# Designing a nanobody against a surface-adhesin protein E-like domain

The target is a surface-adhesin protein E-like domain-containing protein from Pseudomonadota, possibly just one domain of it: MNKLITVILGLLLSSACYASGNWVKIMENEDAVLFLDKDSITQTQVEHVKRAELIFNNKKNAYSTVTVYEINCKSKQDHRVKISDYEKADAQGKLLGSQVINEPLEPADQRAVDLICH

The starting nanobody, numbered sequentially along its chain: QVQLAESGGGLVQAGGSLRLSCAASGRTFNLGTDGWFRQAPGKERDFVAGISFFSGDPYYADSVKGRFTITRDNYKNTLYLQMDSLKPEDTAVYYCKGYYRDKDKRPLLIVWGQGTLVTVSS

In silico complex, binder last:
């Protein structure tokens, strides 16, 4: 009886954790951690171009930033198309603001290429 | 408020050198890759060089590799671009790009400088 109730509650808690459930750490230094959300990877309408979300956690501050990237898997170049700031780490808390952007293409990080383009 | 100020542009003969500086005033950059871009007349703004926030490694467009060197002075909050063996094809307005977050104002801003003109004559 008690174990069955605990299992049901555990499943609900697991569902609440899905926001960070399939994230892969790409890079980390003493100041920040960068994750790829593998479930965010989608094919766009443009050949070779995929879209993915990366999560930046600043270790010195409580804030996090979710950045939407578009990556050309043939040319190995990317750019940011949207930035969203969150009150807490791991894209948690209040959405503080968003910005749609269109940056020039630049060389993509090879770890992100390996994970997104395969 | 944050301002990026590029300096060091000018007229130079082919084969010459210039050093560009990008000084940030206000809050420091704390996200993304700092970099240099350029825009020739009638063309789109193209990537030139950047420094990875996570590794500190520099990287370059193929057209400038071996001739240009990017460095960052964290104490002065300044990004540099040393340009050697300049060619007429390097003629452009050069822009630095950075990221800014006001401690009291959100969200994150992508910040571009106003640009510095580099003219390389043959």
């Amino acid at each position: 009886m008690n174990k069955l109730i605990t299992v049901i509650l555990g499943l609900l808690l697991s569902s609440a954790c899905y926001a960070s459930g399939n994230w892969v750490k790409i890079m980390e230094n003493e100041d920040a951690v960068l994750f790829l959300d593998k479930d965010s990877i989608t094919q766009t309408q443009v050949e070779h171009v995929k879209r993915a979300e990366l999560i930046f956690n600043n270790k010195k501050n409580a804030y996090s930033t979710v950045t939407v990237y578009e990556i050309n898997c043939k040319s190995k170049q990317d750019h940011r198309v949207k930035i969203s700031d969150y009150e807490k780490a791991d894209a948690q808390g209040k959405l503080l603001g968003s910005q749609v952007i269109n940056e020039p293409l630049e060389p993509a990080d090879q770890r992100a290429v390996d994970l997104i383009c395969h | 408020q944050v301002q990026l100020a590029e300096s060091g542009g000018g007229l130079v003969q082919a084969g010459g050198s210039l050093r560009l500086s990008c000084a940030a005033s206000g809050r420091t950059f704390n996200l993304g890759t700092d970099g240099w871009f350029r825009q020739a007349p009638g063309k789109e703004r193209d990537f030139v060089a950047g420094i990875s926030f996570f590794s500190g490694d520099p990287y370059y467009a193929d057209s400038v590799k071996g001739r240009f060197t990017i460095t960052r002075d964290n104490y002065k909050n300044t990004l540099y671009l040393q340009m050697d063996s300049l060619k007429p094809e390097d003629t452009a307005v050069y822009y630095c790009k950075g990221y800014y977050r006001d401690k009291d104002k959100r969200p994150l801003l992508i910040v571009w400088g106003q640009g510095t003109l580099v003219t390389v004559s043959s």

All structures and effects on binding here come from a prediction model and are presumably reasonable guesses, but none has been measured.

## CDR2 and CDR3

What happens when the starting binder takes Phe53Met, Pro107Tyr and Leu108Arg together?

The candidate scores far below the start, which remains the running best. In CDR2, Phe53 lies against the target's Ala32 and Phe56. In CDR3, Pro107 only grazes target Asp85, while Leu108 touches target Ile83 and forms backbone hydrogen bonds with Asp85 and Gln99. The model cannot place the edited binder reliably, so there are no new contacts to explain the drop.

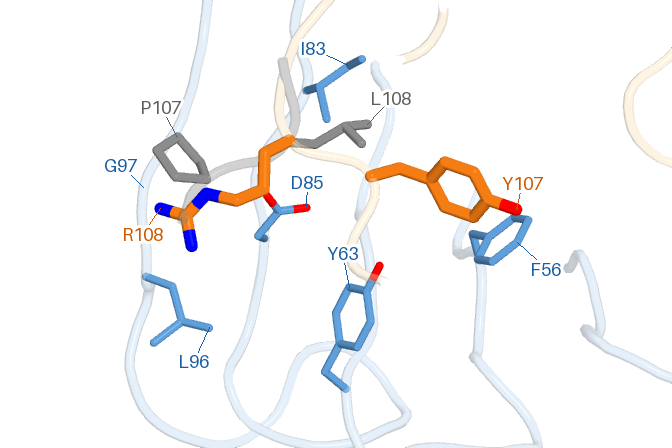
Leu108Arg and Pro107Tyr near target Ile83, Asp85 and Leu96, with old side chains gray, new ones orange and target residues blue. The close-ups each come from a single predicted structure, whose polar contacts are dashed; the text counts only contacts that most of the models share.

How does the binder fare with Tyr59Lys and Tyr99His?

It is predicted to bind more tightly and becomes the running best. Tyr59 in CDR2 simply rests on the target's Pro107. Lys59 keeps that contact, hydrogen-bonds to the proline's backbone and forms a salt bridge with target Glu106. In CDR3, His99 retains the tyrosine's hydrogen bond to target Arg80 but not the one to Glu103. A positive charge plausibly suits this acidic loop, though the pose shifts and neither edit is tested alone.

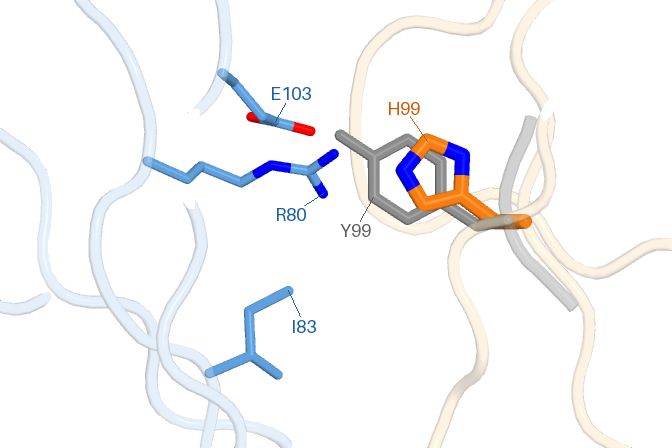
Tyr99His beside target Arg80, Ile83 and Glu103.

What do Phe53Tyr and Asp104Val do?

They make a poorer predicted binder. Tyr53 keeps the backbone hydrogen bond to target Asn29 and the contact with Phe56, but loses Ala32. In CDR3, Val104 reaches target Asn61 and Tyr63, where the aspartate has no steady partner. The added hydroxyl at 53 may fit this largely nonpolar spot less well, but either edit could be responsible.

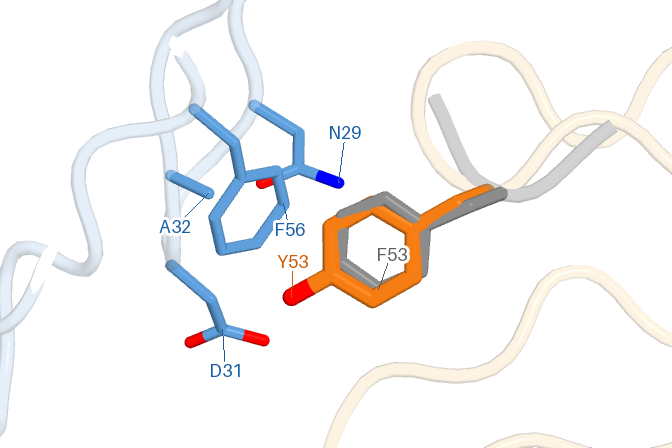
Phe53Tyr with target Asn29, Asp31, Ala32 and Phe56.

What about Phe53Asn, Lys59Tyr and Leu108Glu?

This candidate is less likely to bind, by the model, than the running best. Asn53 holds none of the phenylalanine's contacts, and Tyr59 gives up the salt bridge to target Glu106. Glu108 loses the backbone bonds to target Asp85 and Gln99, perhaps because its charge is unwelcome near Asp85. The pose also moves.

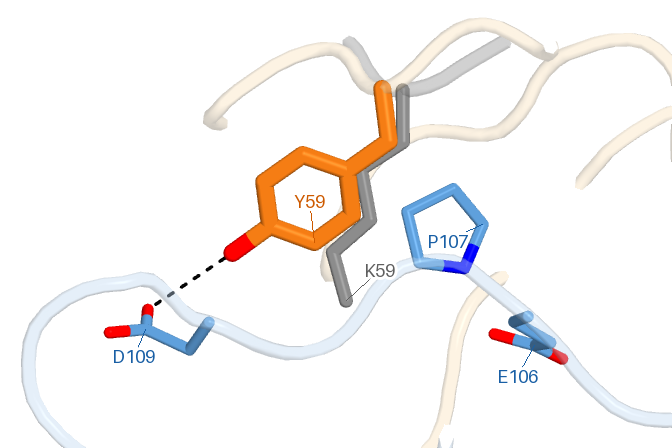
Lys59Tyr near target Glu106, Pro107 and Asp109.

Where do Lys59Met, Lys97His and Asp104His leave the design?

They leave it far below the running best, with no dependable placement on the target. Lys59 pairs with target Glu106, and Lys97 in CDR3 with both Glu103 and Glu106, whereas Asp104 has no regular contact. Methionine is neutral and histidine mostly so, making the loss of those salt bridges a likely cause.

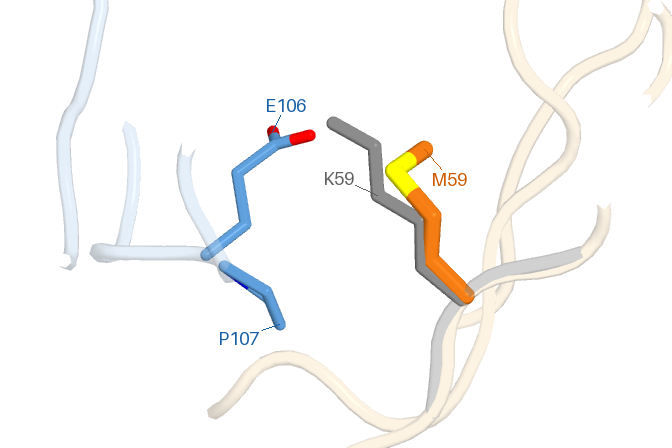
Lys59Met, laid onto the earlier design's pose, beside target Glu106 and Pro107.

## Position 33 and the surrounding loops

What does Thr33Arg do on its own?

It yields a better predicted binder, the new running best. Thr33 in CDR1 offers a hydrogen bond to target Glu106, while the longer, charged arginine forms salt bridges with both Glu106 and Asp78. The binder's Lys59 lets go of Glu106 and moves its hydrogen bond to the backbone of target Ala108. The gain belongs to this single edit, and probably reflects arginine's ability to span the acidic side chains.

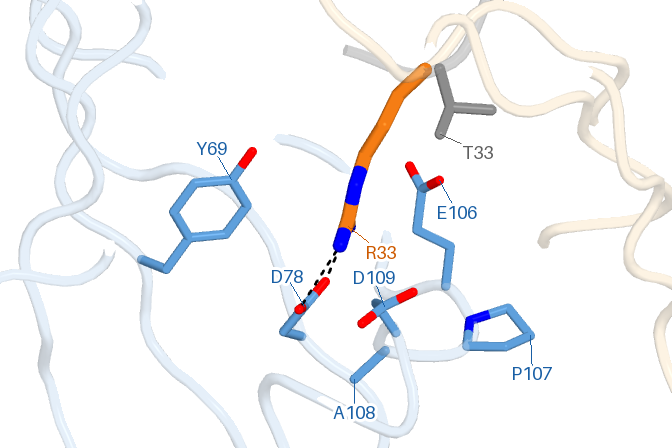
Thr33Arg among target Tyr69, Asp78, Glu106 and Asp109.

With Arg33 in place, how do Lys59Tyr and Leu108Thr compare?

The candidate scores about level with the running best, and the edits are not kept. Tyr59 trades the bond to target Ala108 for a hydrogen bond to Glu106 and contact with Pro107. Thr108 preserves the backbone bonds and adds a side-chain hydrogen bond to target Asp85. The edits may offset each other, or both may matter little.

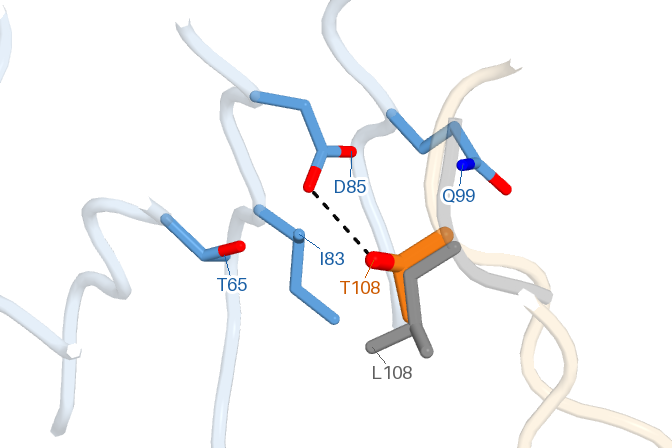
Leu108Thr with target Thr65, Ile83, Asp85 and Gln99.

What follows from Arg33Tyr, Phe53Leu and Phe54Tyr?

Predicted binding is far weaker. Tyr33 loses the salt bridges, and Leu53 only brushes target Met27 and Tyr69. Phe54 in CDR2 nestles among the target's Met27, Glu28, Asn29, Ala32, Val33, Leu34 and Phe56. Tyr54 keeps only Leu34 of these, settling by target Ile26, Leu54, Asp109 and Ala112 as the binder moves. Both the charge pairing and the aromatic fit are disrupted, so no single edit can be blamed.

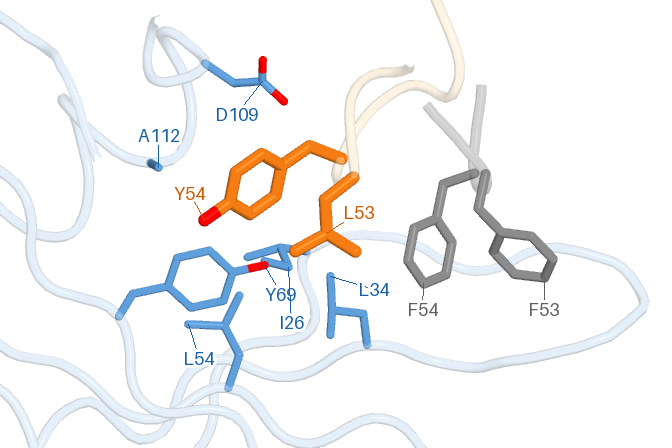
Phe54Tyr and Phe53Leu, with the old binder laid onto the new pose, near target Ile26, Leu34, Leu54 and Tyr69.

How does the model judge Arg33Thr, Arg106Lys and Leu108Tyr?

It scores them below the running best. Thr33 only just reaches target Glu106, and Lys106 in CDR3 drops the arginine's faint contact with target Leu96. Tyr108 leans on target Ile83 and Asp85 but loses the backbone bond to Gln99. Undoing the helpful edit at 33 probably accounts for some of the decline.

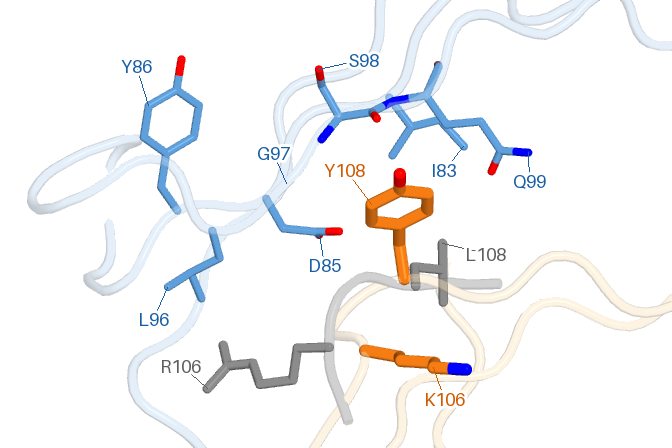
Leu108Tyr and Arg106Lys near target Ile83, Asp85, Leu96 and Gln99.

## CDR3 and its neighbors on the target's strands

What is the effect of Ser52Gly, Arg101Glu and Arg106Phe?

The candidate is far less likely to bind, by the model. Arg101 in CDR3 touches target Tyr63, hydrogen-bonds to Thr65 and forms a salt bridge with Asp85. Glu101 does none of this and may be repelled by Asp85. In the shifted pose, Phe106 finds target Asn61 and Tyr63, and Gly52 in CDR2 skims target Asp109 where the serine has no steady partner. These new contacts evidently do not compensate.

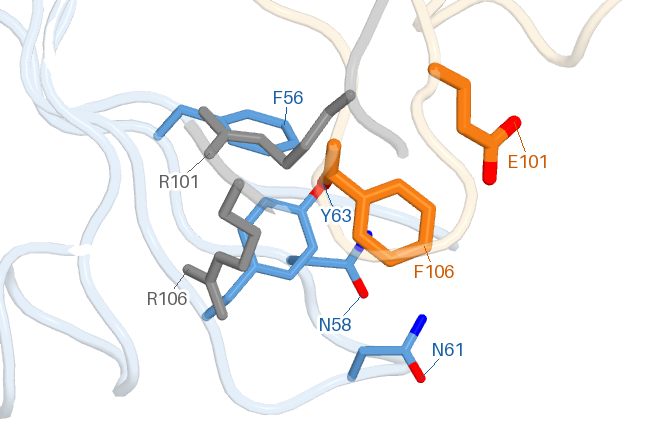
Arg106Phe and Arg101Glu, with the old binder laid onto the new pose, near target Phe56, Asn58, Asn61 and Tyr63.

What comes of Leu31Thr, His99Arg and Leu108Ile?

The result is a poorer predicted binder. Thr31 in CDR1 still touches target Phe56 but loses Thr65. Arg99 leaves target Arg80, possibly through like-charge repulsion, and pairs with Asp85, while the binder's Arg101 loses its own bridge to that aspartate. Ile108 meets target Tyr63 but gives up the backbone bond to Gln99. The new salt bridge thus only replaces an existing one.

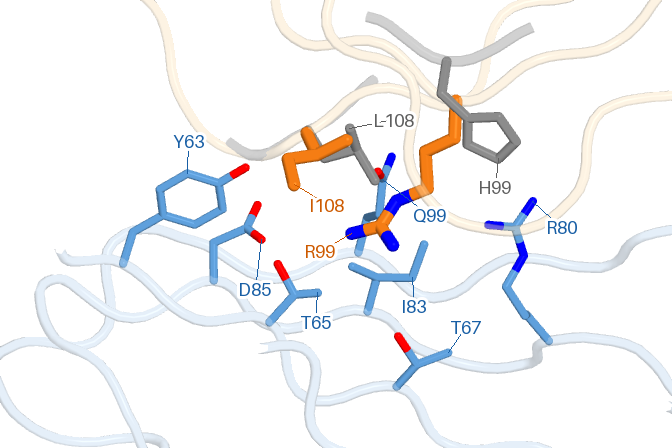
Leu108Ile and His99Arg with target Tyr63, Arg80, Ile83, Asp85 and Gln99.

How do Phe54Lys and Arg101Ile turn out?

They score far below the running best. Lys54 makes no lasting contact, leaving the phenylalanine's broad footing behind. As the pose changes, Ile101 ends up by target Asp31, away from Tyr63 and Asp85. A charged, flexible side chain is probably a poor substitute for a ring at 54, though the edit at 101 may contribute.

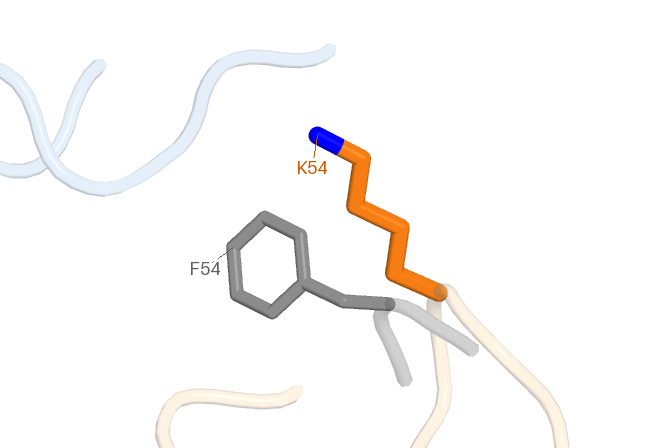
Phe54Lys, with the old binder laid onto the new pose and no target residue close enough to draw.

What if the edits are Arg33Lys and His99Met?

The candidate is predicted to bind more weakly. Lys33 still bridges target Asp78 and Glu106, and Met99 still touches target Arg80, though without the histidine's hydrogen bond. The binder shifts, and its Phe53 loses the backbone bond to target Asn29. Keeping the charge at 33 is not enough here: arginine's shape, a polar group at 99, or both may matter.

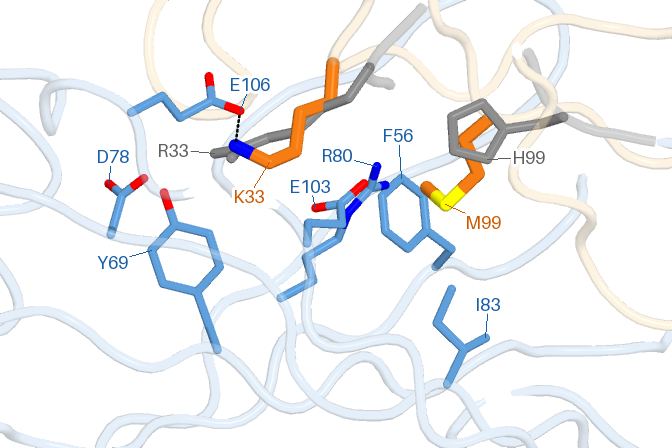
Arg33Lys and His99Met near target Asp78, Arg80, Glu103 and Glu106.

What do His99Thr, Pro107Leu and Leu108Thr bring?

They give tighter predicted binding, and all are carried into the new running best. Thr99 keeps the hydrogen bond to target Arg80. Where the binder's proline touches target Gly97, Leu107 lies against Asp85 and Leu96. Thr108 retains the backbone bonds, touches target Ile83 and hydrogen-bonds to Thr65 and Asp85, suggesting that a small hydroxyl side chain suits this partly polar surface. Since Leu108Thr earlier brings no net gain alongside Lys59Tyr, it cannot be given sole credit.

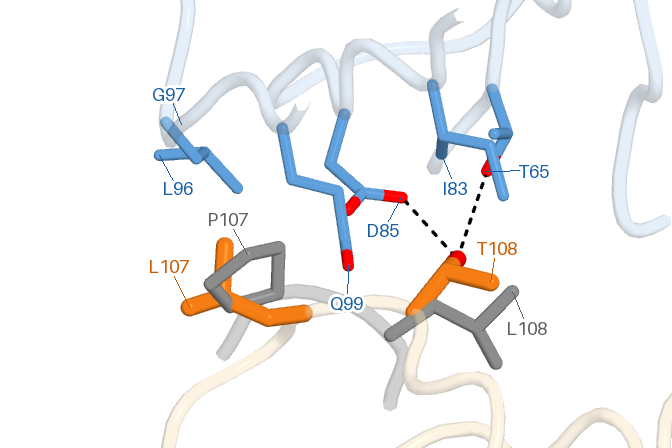
Leu108Thr and Pro107Leu with target Thr65, Ile83, Asp85, Leu96 and Gln99.

What does Arg101Tyr do by itself?

It leaves predicted binding about unchanged, so Arg101 stays. Tyr101 keeps the contact with target Tyr63 and loses the salt bridge to Asp85. That bridge therefore seems dispensable in this design, perhaps because the binder's Thr108 also engages Asp85.

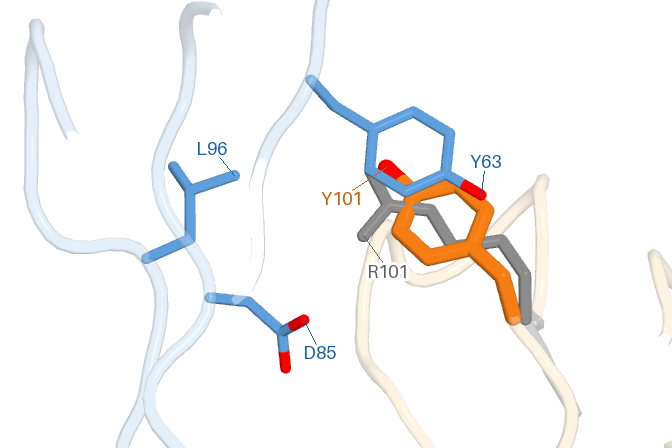
Arg101Tyr beside target Tyr63, Asp85 and Leu96.

And Phe54Tyr with Leu107Asn and Thr108Leu?

This is a far poorer predicted binder than the running best. Asn107 loses target Leu96 and scarcely reaches Asp85, while Leu108 keeps Ile83 but none of the hydrogen bonds. Tyr54 again moves toward target Ile26, Leu54, Asp109 and Ala112. The same displacement in both Tyr54 candidates suggests that the original site cannot accommodate the hydroxyl, although other edits accompany it each time.

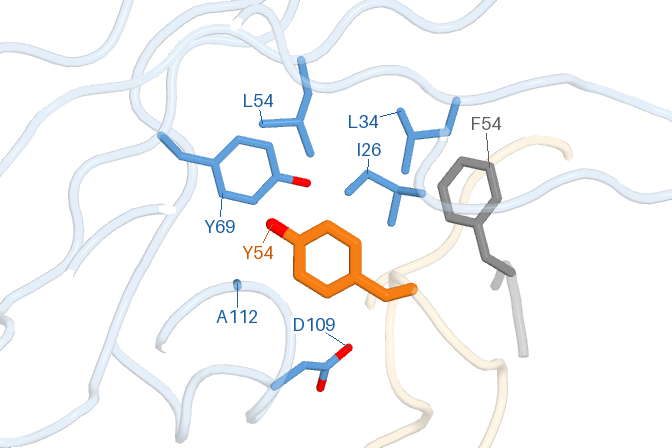
Phe54Tyr, with the old binder laid onto the new pose, near target Ile26, Leu34, Leu54, Asp109 and Ala112.

## The whole interface

The best design overall carries Thr33Arg, Tyr59Lys, Tyr99Thr, Pro107Leu and Leu108Thr. It scores far above the start, and its predicted interface is confident.

Its sequence is: QVQLAESGGGLVQAGGSLRLSCAASGRTFNLGRDGWFRQAPGKERDFVAGISFFSGDPKYADSVKGRFTITRDNYKNTLYLQMDSLKPEDTAVYYCKGTYRDKDKRLTLIVWGQGTLVTVSS

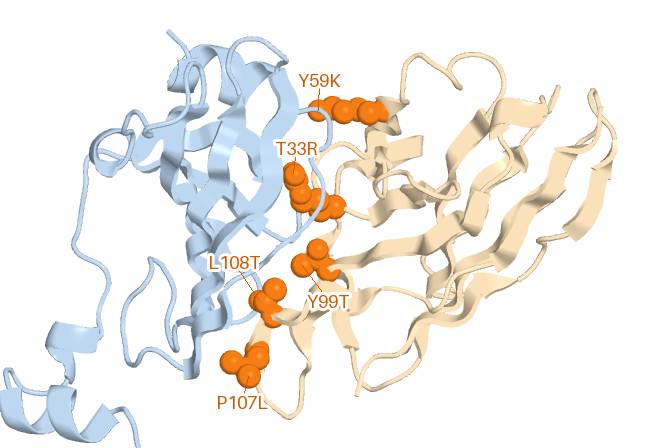
The final complex, with the target pale blue, the binder pale orange and side chains that differ from the start as orange spheres.

What does this target want from a binder?

The predictions favor phenylalanines at binder positions 53 and 54, against the target surface around Asn29, Ala32, Leu34 and Phe56. Every candidate that replaces either scores lower, far lower when 54 changes, though always with other edits present.

They also favor positive charge facing the target's Asp78, Glu103 and Glu106. The binder's Arg33 has the clearest support, and Lys97 shares the work. Lys59 is retained, but tyrosine may serve there once Arg33 is present. Nearby, framework residues Phe37, Arg45, Phe47 and Trp112 cover the target's loop from Pro104 to Pro107.

In CDR3, the favored combination is a hydrogen-bonding residue at 99 for target Arg80, leucine at 107 against Leu96, and threonine at 108 with its backbone bonded to Asp85 and Gln99. Position 101 accepts arginine or tyrosine against target Tyr63.

The predictions argue against acidic side chains near target Asp85, removing the positive charges at binder positions 33 and 97, and even modest changes to the phenylalanine pair.